# Tuning an antibody against ribosomal protein L29

Our target is the 50S ribosomal protein L29, with this sequence: MSELPTQGQINDLKAGQLDEVRAAWGLRLAAESQLSRLAKYKSMSPGMKDDQKRWLKQLVSANAVIDRILGA

We start from this antibody Fv: VH: QVQLQQPGAELVKPGASVKVSCKASGYDFTGSFMYWVKQRPGQGLEWIGRIGPRLGLTNYNQKFKGKATLTVDKSSSTAYMQLSSLTSEDSAVYYCAIGIASDPYYLRYWGQGTSVTVSS VL: DIVMTQSQKFMSTSVGDRVSVTCKASQNILGLIAWYQQKPGQSPKALIYSLWERASGVPDRFTGSGSGTDFTLTISNVQSEDLAEYFCQQTKSASLTFGAGTKLELK

Co-folded model of the target and the binder:
Amino acid sequence: MSELPTQGQINDLKAGQLDEVRAAWGLRLAAESQLSRLAKYKSMSPGMKDDQKRWLKQLVSANAVIDRILGA
Amino acid sequence: QVQLQQPGAELVKPGASVKVSCKASGYDFTGSFMYWVKQRPGQGLEWIGRIGPRLGLTNYNQKFKGKATLTVDKSSSTAYMQLSSLTSEDSAVYYCAIGIASDPYYLRYWGQGTSVTVSS
Amino acid sequence: DIVMTQSQKFMSTSVGDRVSVTCKASQNILGLIAWYQQKPGQSPKALIYSLWERASGVPDRFTGSGSGTDFTLTISNVQSEDLAEYFCQQTKSASLTFGAGTKLELK
């Protein structure tokens, strides 16, 4: 479960930072959807494993952007 | 090189408080959350909380709310954890740890640990 | 909270063997898992993150795998210095949770 920003933190963001957080959140949701789909398979092809790696990288990058902007 | 320096040991009496320091160097202190982890002798790892040094944002494990208080001093790149109302259950090794910029929830760098002993 | 379960507390092996340490999550963690090694008197050492990425300096005999809720740390060609305790950790939530650990013993 990802940490949610407070209203005060959102209110303190510049317009460009808010846009960046929203974009990262969208990328995170897309990666979560794809990883959930792949998790339904007990056996994965090499291509599916490559897809898993790509979506994991996207998910982790999105989390890092959100963490950096909101409070580190 | 990234370094998280903690005192080695603290001996304290029941009912007292202790403040454990974690001095950071070798990275941008305000760029990463600082995590604190408890390990009792012969037991596993238990997350206490984290603090973001830039804004002071804290997240605590519910179990440690009221027990632990996390603070930072940005000017000295030092994080602190205060444990209050100490009992024997608080005797443990306490670690500070940080992630890396590209993966903040994975604890890449750990302090050497502070052994807190609560005894009469 | 996401509960991480390491069902085996102890595992015995011999030098040169292949051993697998397992970890089960109470919910889908999407492959967001890390593994740590801890030797007596030392702080935990990061081994694996993001399912299969090795931390710098970690030998390639350590590999991570799994999906959904079921994850494995595999140590091929076990060496005597691999005698340690191994912990899994979910990295999906900032509310970090760890498995209870698996101690690897040499026969």

The site is largely helical. The light chain (LC) covers target Glu32 to Ser36 and Gln52 to Leu59, while the heavy chain (HC) runs from Val60 to the terminal Ala72. Antibody residues carry HC or LC and are numbered sequentially along each chain; unlabelled residues are the target's. Every structure and binding effect we discuss is computed, not measured.

## 1. HC Thr30 and LC Leu32

Isoleucine in place of HC Thr30, with lysine in place of LC Leu32, is predicted to diminish binding sharply. The threonine only grazes Ala72, whereas the leucine rests against Leu56 and Leu59. The mutant cannot be placed reliably, but a charge on that greasy patch is a plausible cause. We keep the starting design.

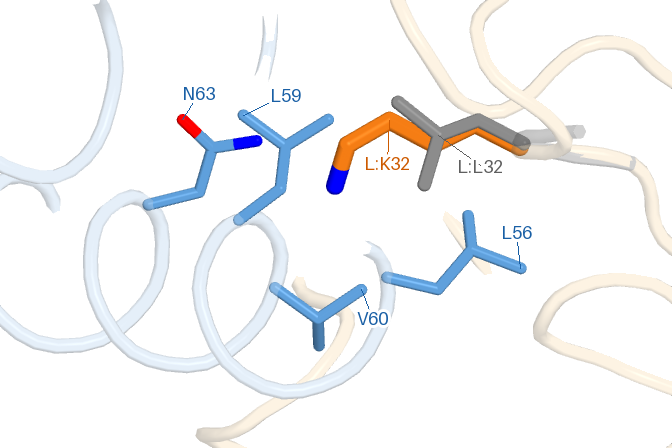
Lysine in place of LC Leu32, overlaid on the earlier pose near Leu56 and Leu59, with the old side chain gray, the new one orange and the target blue. Dashes in these pictures mark polar contacts in a single prediction; the text follows the consensus of the predictions, so the two can differ.

## 2. HC Arg50 and LC Leu51

Proline in place of HC Arg50 and arginine in place of LC Leu51 bring a large predicted loss. HC Arg50 forms a salt bridge with Asp67, which proline cannot, and LC Leu51 gives Leu56 a nonpolar partner. With no dependable model of the complex, either substitution could be responsible.

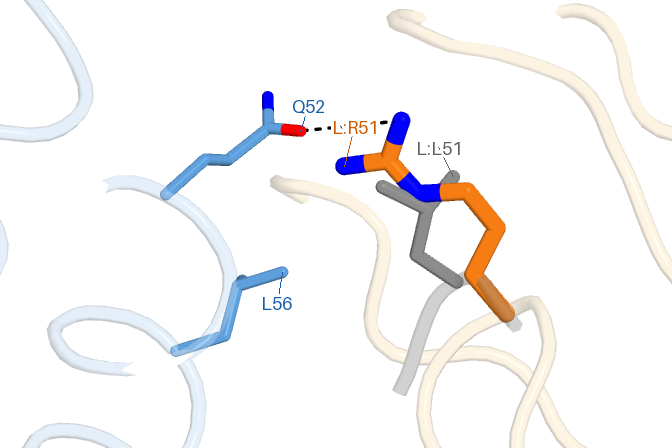
Arginine in place of LC Leu51, with Gln52 and Leu56.

## 3. HC Leu55 and LC Gly31

Phenylalanine in place of HC Leu55, with tryptophan in place of LC Gly31, is expected to reduce affinity greatly. The leucine brushes Leu70, Gly71 and Ala72, and the glycine brushes Leu56. The mutant's position is uncertain, though light contact need not mean there is room for a ring.

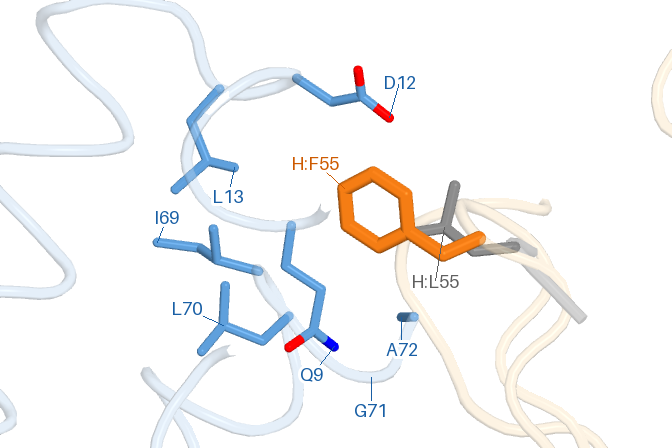
Phenylalanine in place of HC Leu55, near Leu70, Gly71 and Ala72.

## 4. HC Phe33 and LC Leu51

With tyrosine in place of HC Phe33 and alanine in place of LC Leu51, the predicted loss is large. The phenylalanine lies against Asp67, Gly71 and Ala72. Tyrosine adds a hydroxyl to accommodate, while alanine may be too short to cover Leu56. No trustworthy structure emerges to test either idea.

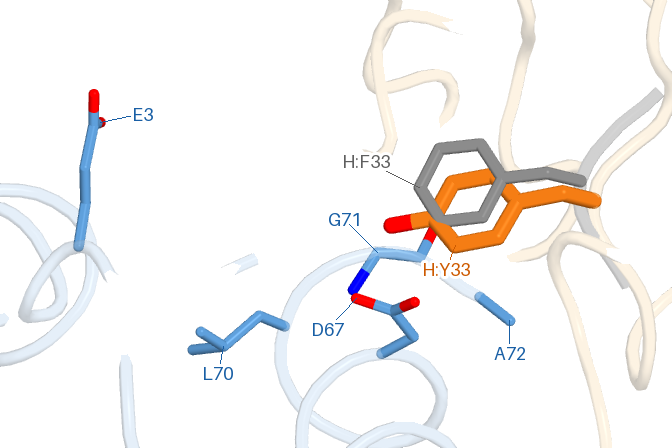
Tyrosine in place of HC Phe33, near Asp67, Gly71 and Ala72.

## 5. HC Arg50 and HC Pro53

Histidine in place of HC Arg50, with isoleucine in place of HC Pro53, is predicted to diminish binding severely. Histidine, shorter and mostly neutral, is a poor substitute in the bridge to Asp67. The proline has no regular target contact but may shape its loop. How this mutant would sit is unresolved.

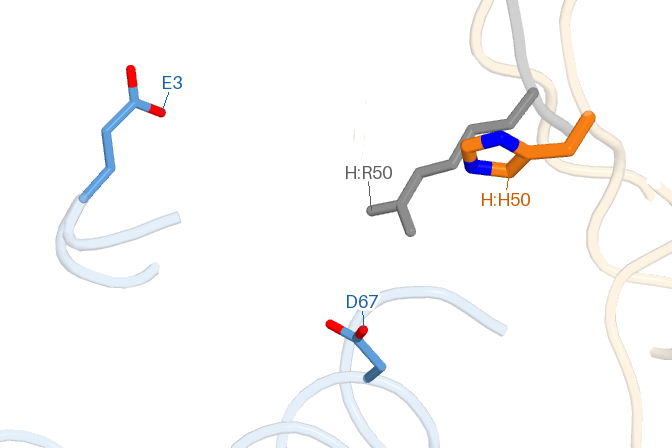
Histidine in place of HC Arg50, with Glu3 and Asp67.

## 6. HC Phe33 and HC Gly52

Threonine in place of HC Phe33 and leucine in place of HC Gly52 leave predicted affinity about the same. The threonine trades the ring's packing for a hydrogen bond to Asp67, the leucine presses on Gly71 where glycine hardly reached, and HC Tyr105 engages Ala72.

Meanwhile, the HC Arg50 salt bridge disappears, as do backbone hydrogen bonds from HC Arg54 to Ala72 and LC Gly66 to Gln52. The exchanges appear to cancel, so that bridge seems replaceable. The starting design remains the best design so far.

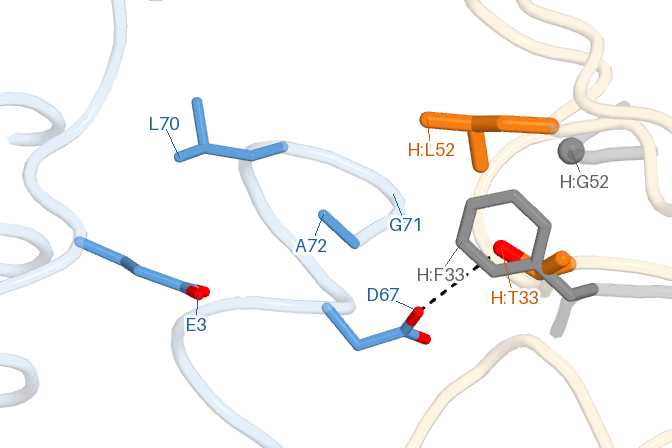
Threonine in place of HC Phe33 and leucine in place of HC Gly52, near Asp67, Gly71 and Ala72.

## 7. HC Ser32 and LC Leu30

Tryptophan in place of HC Ser32, with asparagine in place of LC Leu30, is expected to reduce affinity. The serine just skims Ala72, but the leucine nestles among Glu32, Leu35, Ser36 and Leu59. A polar amide probably suits those target leucines less well, although the mutant's placement is unclear.

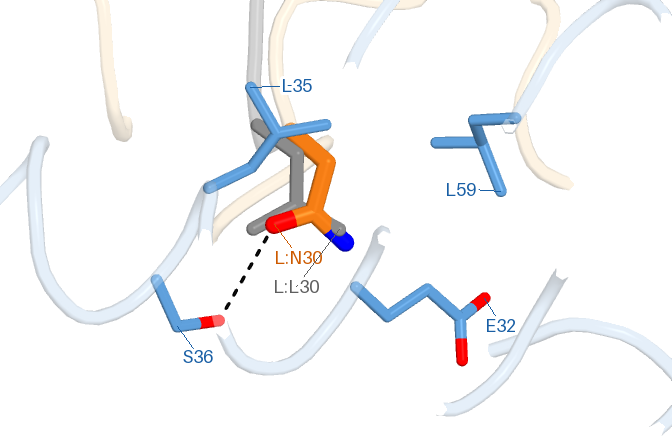
Asparagine in place of LC Leu30, with Glu32, Leu35, Ser36 and Leu59.

## 8. HC Leu55 and LC Leu30

Tryptophan in place of HC Leu55 and alanine in place of LC Leu30 give a steep predicted loss. No reliable complex is obtained. Alanine is nonpolar but small, so the patch around Leu35 may need bulk too; equally, tryptophan may crowd the target's tail.

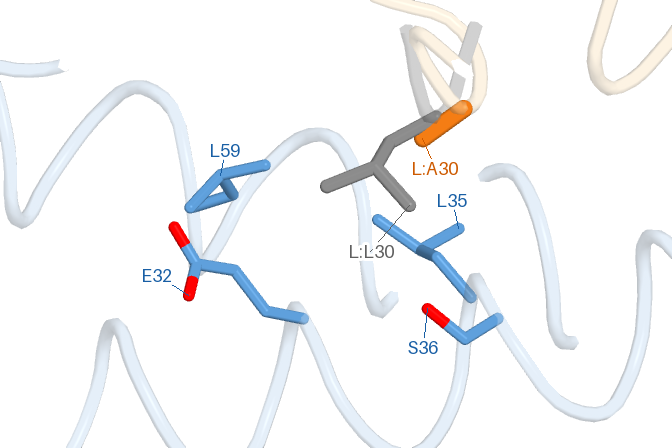
Alanine in place of LC Leu30, overlaid on the earlier pose beside Glu32, Leu35, Ser36 and Leu59.

## 9. LC Leu32 and LC Glu53

Isoleucine in place of LC Leu32, with tyrosine in place of LC Glu53, is predicted to diminish binding greatly. Isoleucine branches closer to the backbone and may fit Leu56 and Leu59 poorly. Tyrosine removes a negative charge from the edge of Lys57. Without a credible structure, both explanations remain guesses.

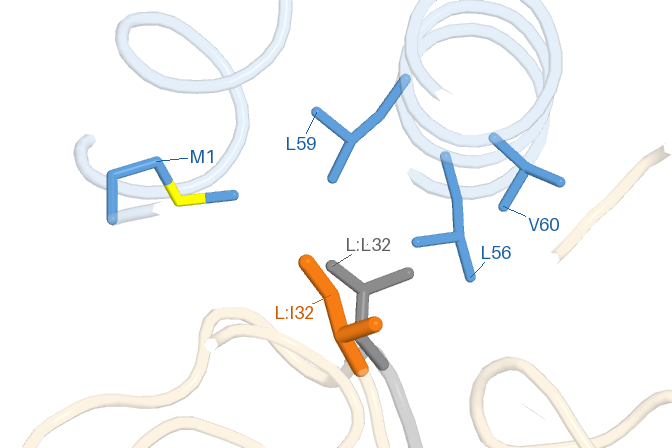
Isoleucine in place of LC Leu32, near Leu56, Leu59 and Val60.

## 10. LC Trp52 and LC Ala94

Tyrosine in place of LC Trp52, with isoleucine in place of LC Ala94, is expected to enhance affinity. Tryptophan leans on Lys53; tyrosine keeps that contact, adds Gln52 and Leu56, and hydrogen-bonds to Gln52. The isoleucine finds no consistent partner where alanine grazed Glu3, and HC Arg54 loses backbone hydrogen bonds with Ile69 and Ala72.

The tyrosine, both aromatic and polar, is the likelier contributor, though it is not tested alone. We carry both substitutions forward.

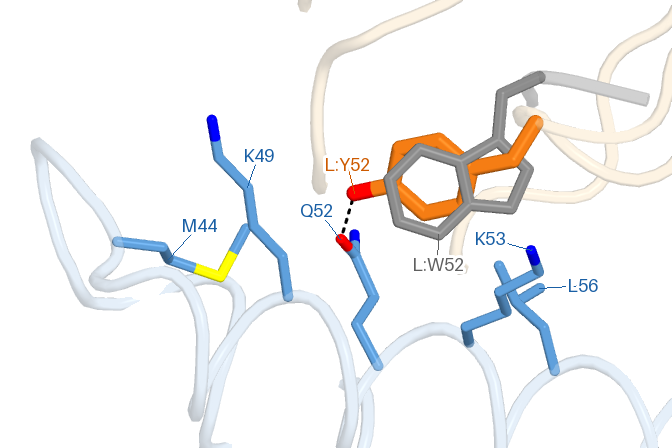
Tyrosine in place of LC Trp52, with Gln52, Lys53 and Leu56.

## 11. HC Phe33 and LC Gly31

Leucine in place of HC Phe33 and alanine in place of LC Gly31 produce a large predicted loss against the best design so far. Leucine lacks the flat face now lying on Gly71 and Ala72, and even a methyl group may disturb the loop beside Leu56. The modelling settles on no clear arrangement.

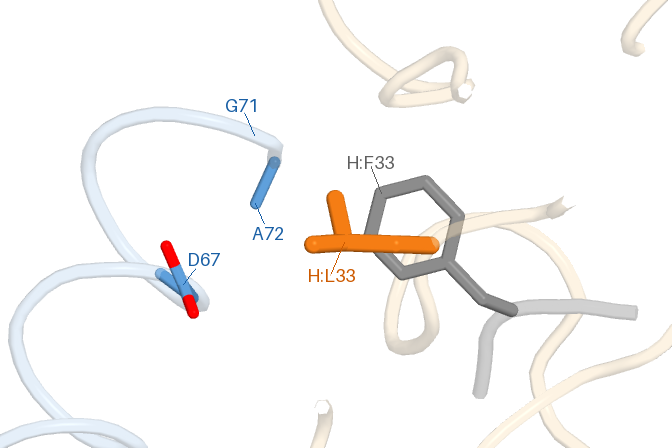
Leucine in place of HC Phe33, with Asp67, Gly71 and Ala72.

## 12. HC Ser102 and LC Ser50

Tyrosine in place of HC Ser102, with lysine in place of LC Ser50, is expected to reduce affinity. The tyrosine adds Ser61 to serine's faint contacts with Val60 and Ala64. The lysine lies against Val60, where serine only skimmed Val60 and Leu56. Burying charge there may be costly, but the contacts offer no firm explanation.

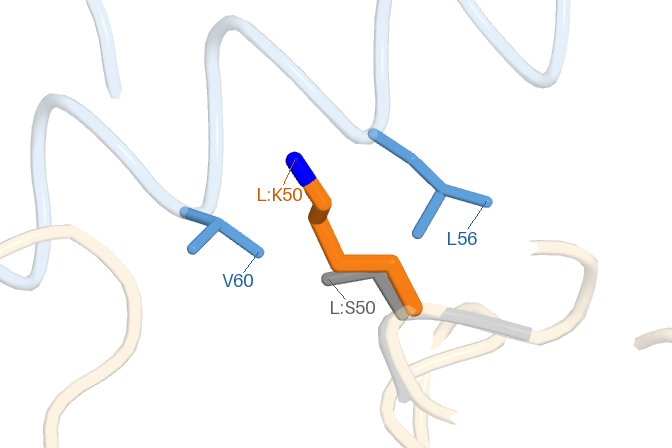
Lysine in place of LC Ser50, with Leu56 and Val60.

## 13. HC Phe33 and LC Leu51 revisited

Tyrosine in place of HC Phe33 and alanine in place of LC Leu51, now made in the best design so far, again give a large predicted loss. The original residues cover Gly71, Ala72 and Leu56, and the mutant has no convincing fit. LC Tyr52 apparently cannot compensate, despite also reaching Leu56.

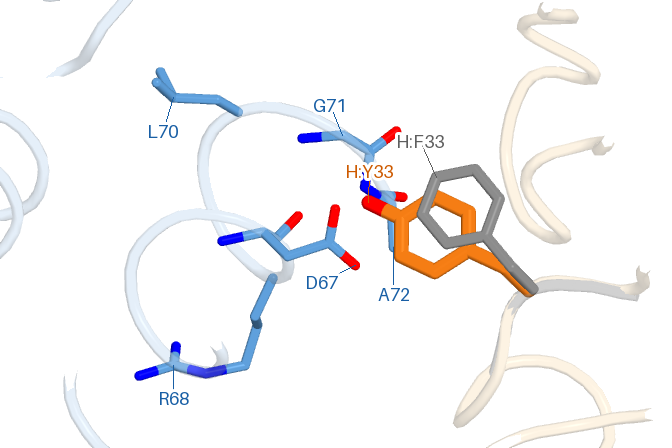
Tyrosine in place of HC Phe33, overlaid on the earlier pose near Asp67, Gly71 and Ala72.

## 14. HC Asp103 and HC Tyr105

Serine in place of HC Asp103, with arginine in place of HC Tyr105, is predicted to boost binding. Where tyrosine only brushed Met1 and Asp67, arginine forms salt bridges with Glu3 and Asp67, despite the like charge of nearby Arg28. Serine eases away from Val60, taking a carboxylate off a nonpolar surface, and LC Ile94 now meets Glu3.

Better charge matching at either position could explain the result. This mutant becomes the best design so far.

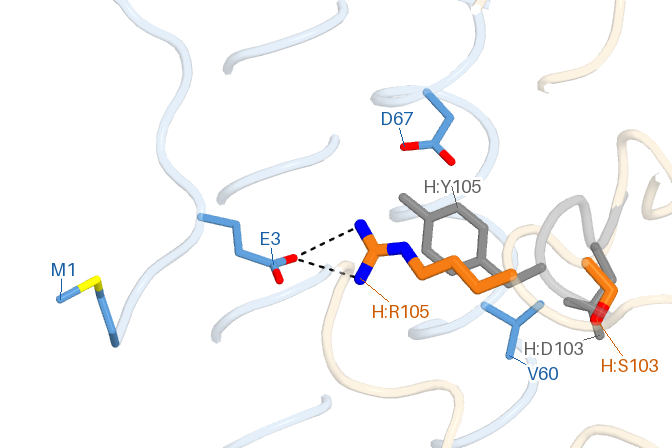
Arginine in place of HC Tyr105 and serine in place of HC Asp103, with Glu3, Val60 and Asp67.

## 15. HC Ser102 and LC Gly31

Glycine in place of HC Ser102 and histidine in place of LC Gly31 are expected to reduce affinity sharply. The serine lightly touches Val60 and Ala64, and the mutant's position is indeterminate. Tryptophan, alanine and histidine at LC 31 have all accompanied large predicted losses, suggesting a need for glycine, though none is tested alone.

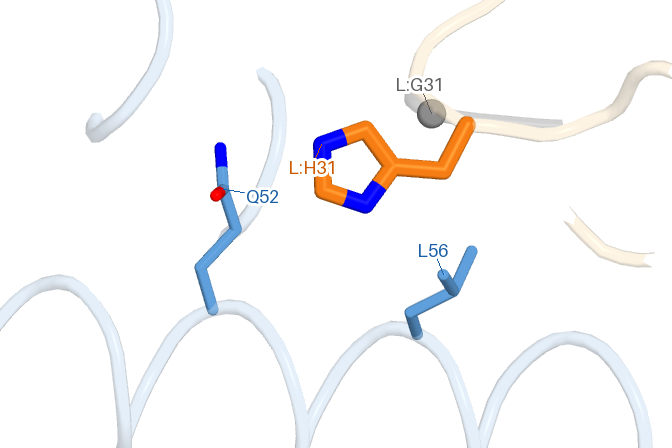
Histidine in place of LC Gly31, with Gln52 and Leu56.

## 16. HC Thr30 and LC Glu53

Isoleucine in place of HC Thr30, with aspartate in place of LC Glu53, makes little predicted difference. Isoleucine grazes Ala72 just as threonine does, while the shorter acid loses touch with Lys53 and Lys57. HC Arg54 loses its hydrogen bond to Arg68, LC Tyr52 leaves Leu56, and LC Ile94 leaves Glu3.

We keep neither substitution, but tolerance of this isoleucine points to LC Lys32 as the first mutant's problem.

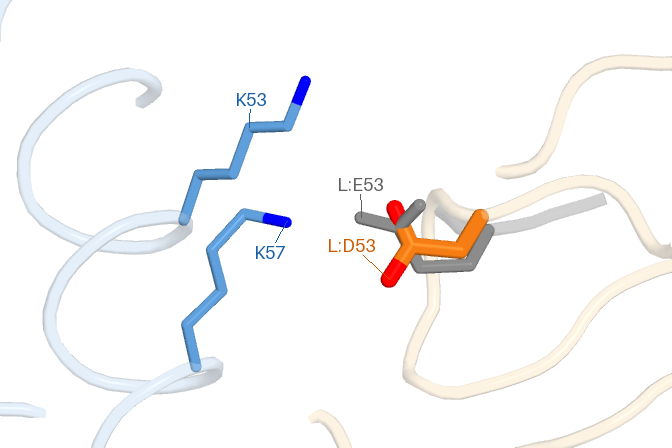
Aspartate in place of LC Glu53, with Lys53 and Lys57.

## 17. HC Leu107 and LC Leu51

Proline in place of HC Leu107, with valine in place of LC Leu51, yields a predicted gain. Valine retains the contact with Leu56, although LC Leu32 and LC Tyr52 lose theirs. Neither residue at HC 107 steadily touches the target, so contacts do not explain the result; perhaps proline stiffens the loop. Both substitutions are kept.

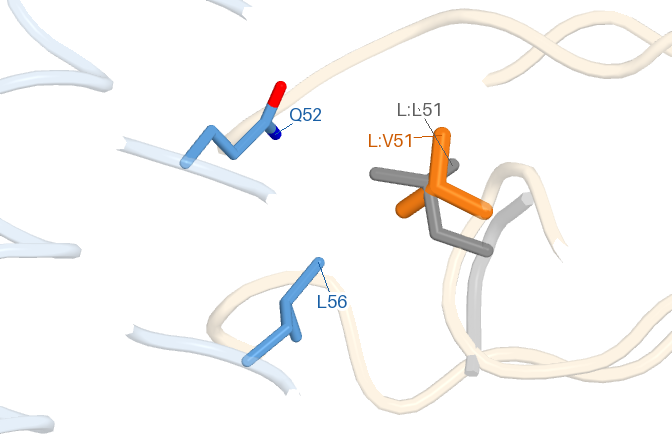
Valine in place of LC Leu51, with Gln52 and Leu56.

## What this target wants

That mutant is the best overall, with a confidently modelled interface and a large predicted gain over the start: VH: QVQLQQPGAELVKPGASVKVSCKASGYDFTGSFMYWVKQRPGQGLEWIGRIGPRLGLTNYNQKFKGKATLTVDKSSSTAYMQLSSLTSEDSAVYYCAIGIASSPRYPRYWGQGTSVTVSS VL: DIVMTQSQKFMSTSVGDRVSVTCKASQNILGLIAWYQQKPGQSPKALIYSVYERASGVPDRFTGSGSGTDFTLTISNVQSEDLAEYFCQQTKSISLTFGAGTKLELK

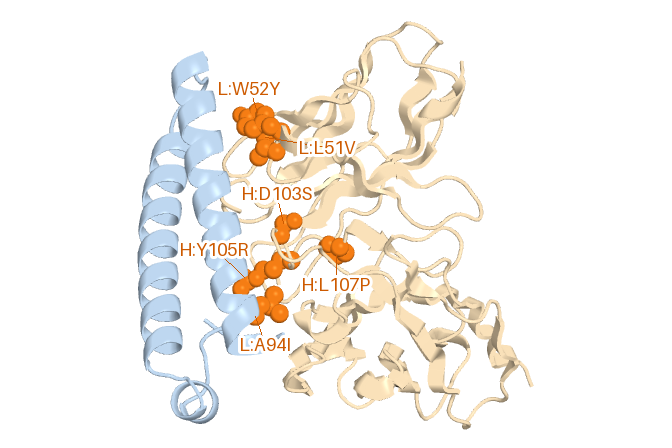
The whole final complex, with the target pale blue, the antibody pale orange and side chains that differ from the start as orange spheres.

It carries HC Ser103, Arg105 and Pro107, and LC Val51, Tyr52 and Ile94. Because these arrive in pairs, their individual roles are inferred.

The predictions favor medium-sized nonpolar side chains over target Leu35, Leu56 and Leu59: leucines at LC 30 and 32, and valine or leucine at LC 51. Beside them, they favor tyrosine at LC 52, lying along Lys53 and hydrogen-bonding to Gln52.

On the heavy chain, they favor arginine at HC 105 to pair with Glu3 and Asp67, the latter initially bridged by HC Arg50. HC Pro104 covers Ala64 and Asp67, while HC Phe33, Arg54 and Leu57 hold the target's tail through packing and hydrogen bonds to its backbone.

They argue against charges or very small side chains on the leucine patch, aromatic rings at HC 55, and replacing LC Gly31 or HC Ser102.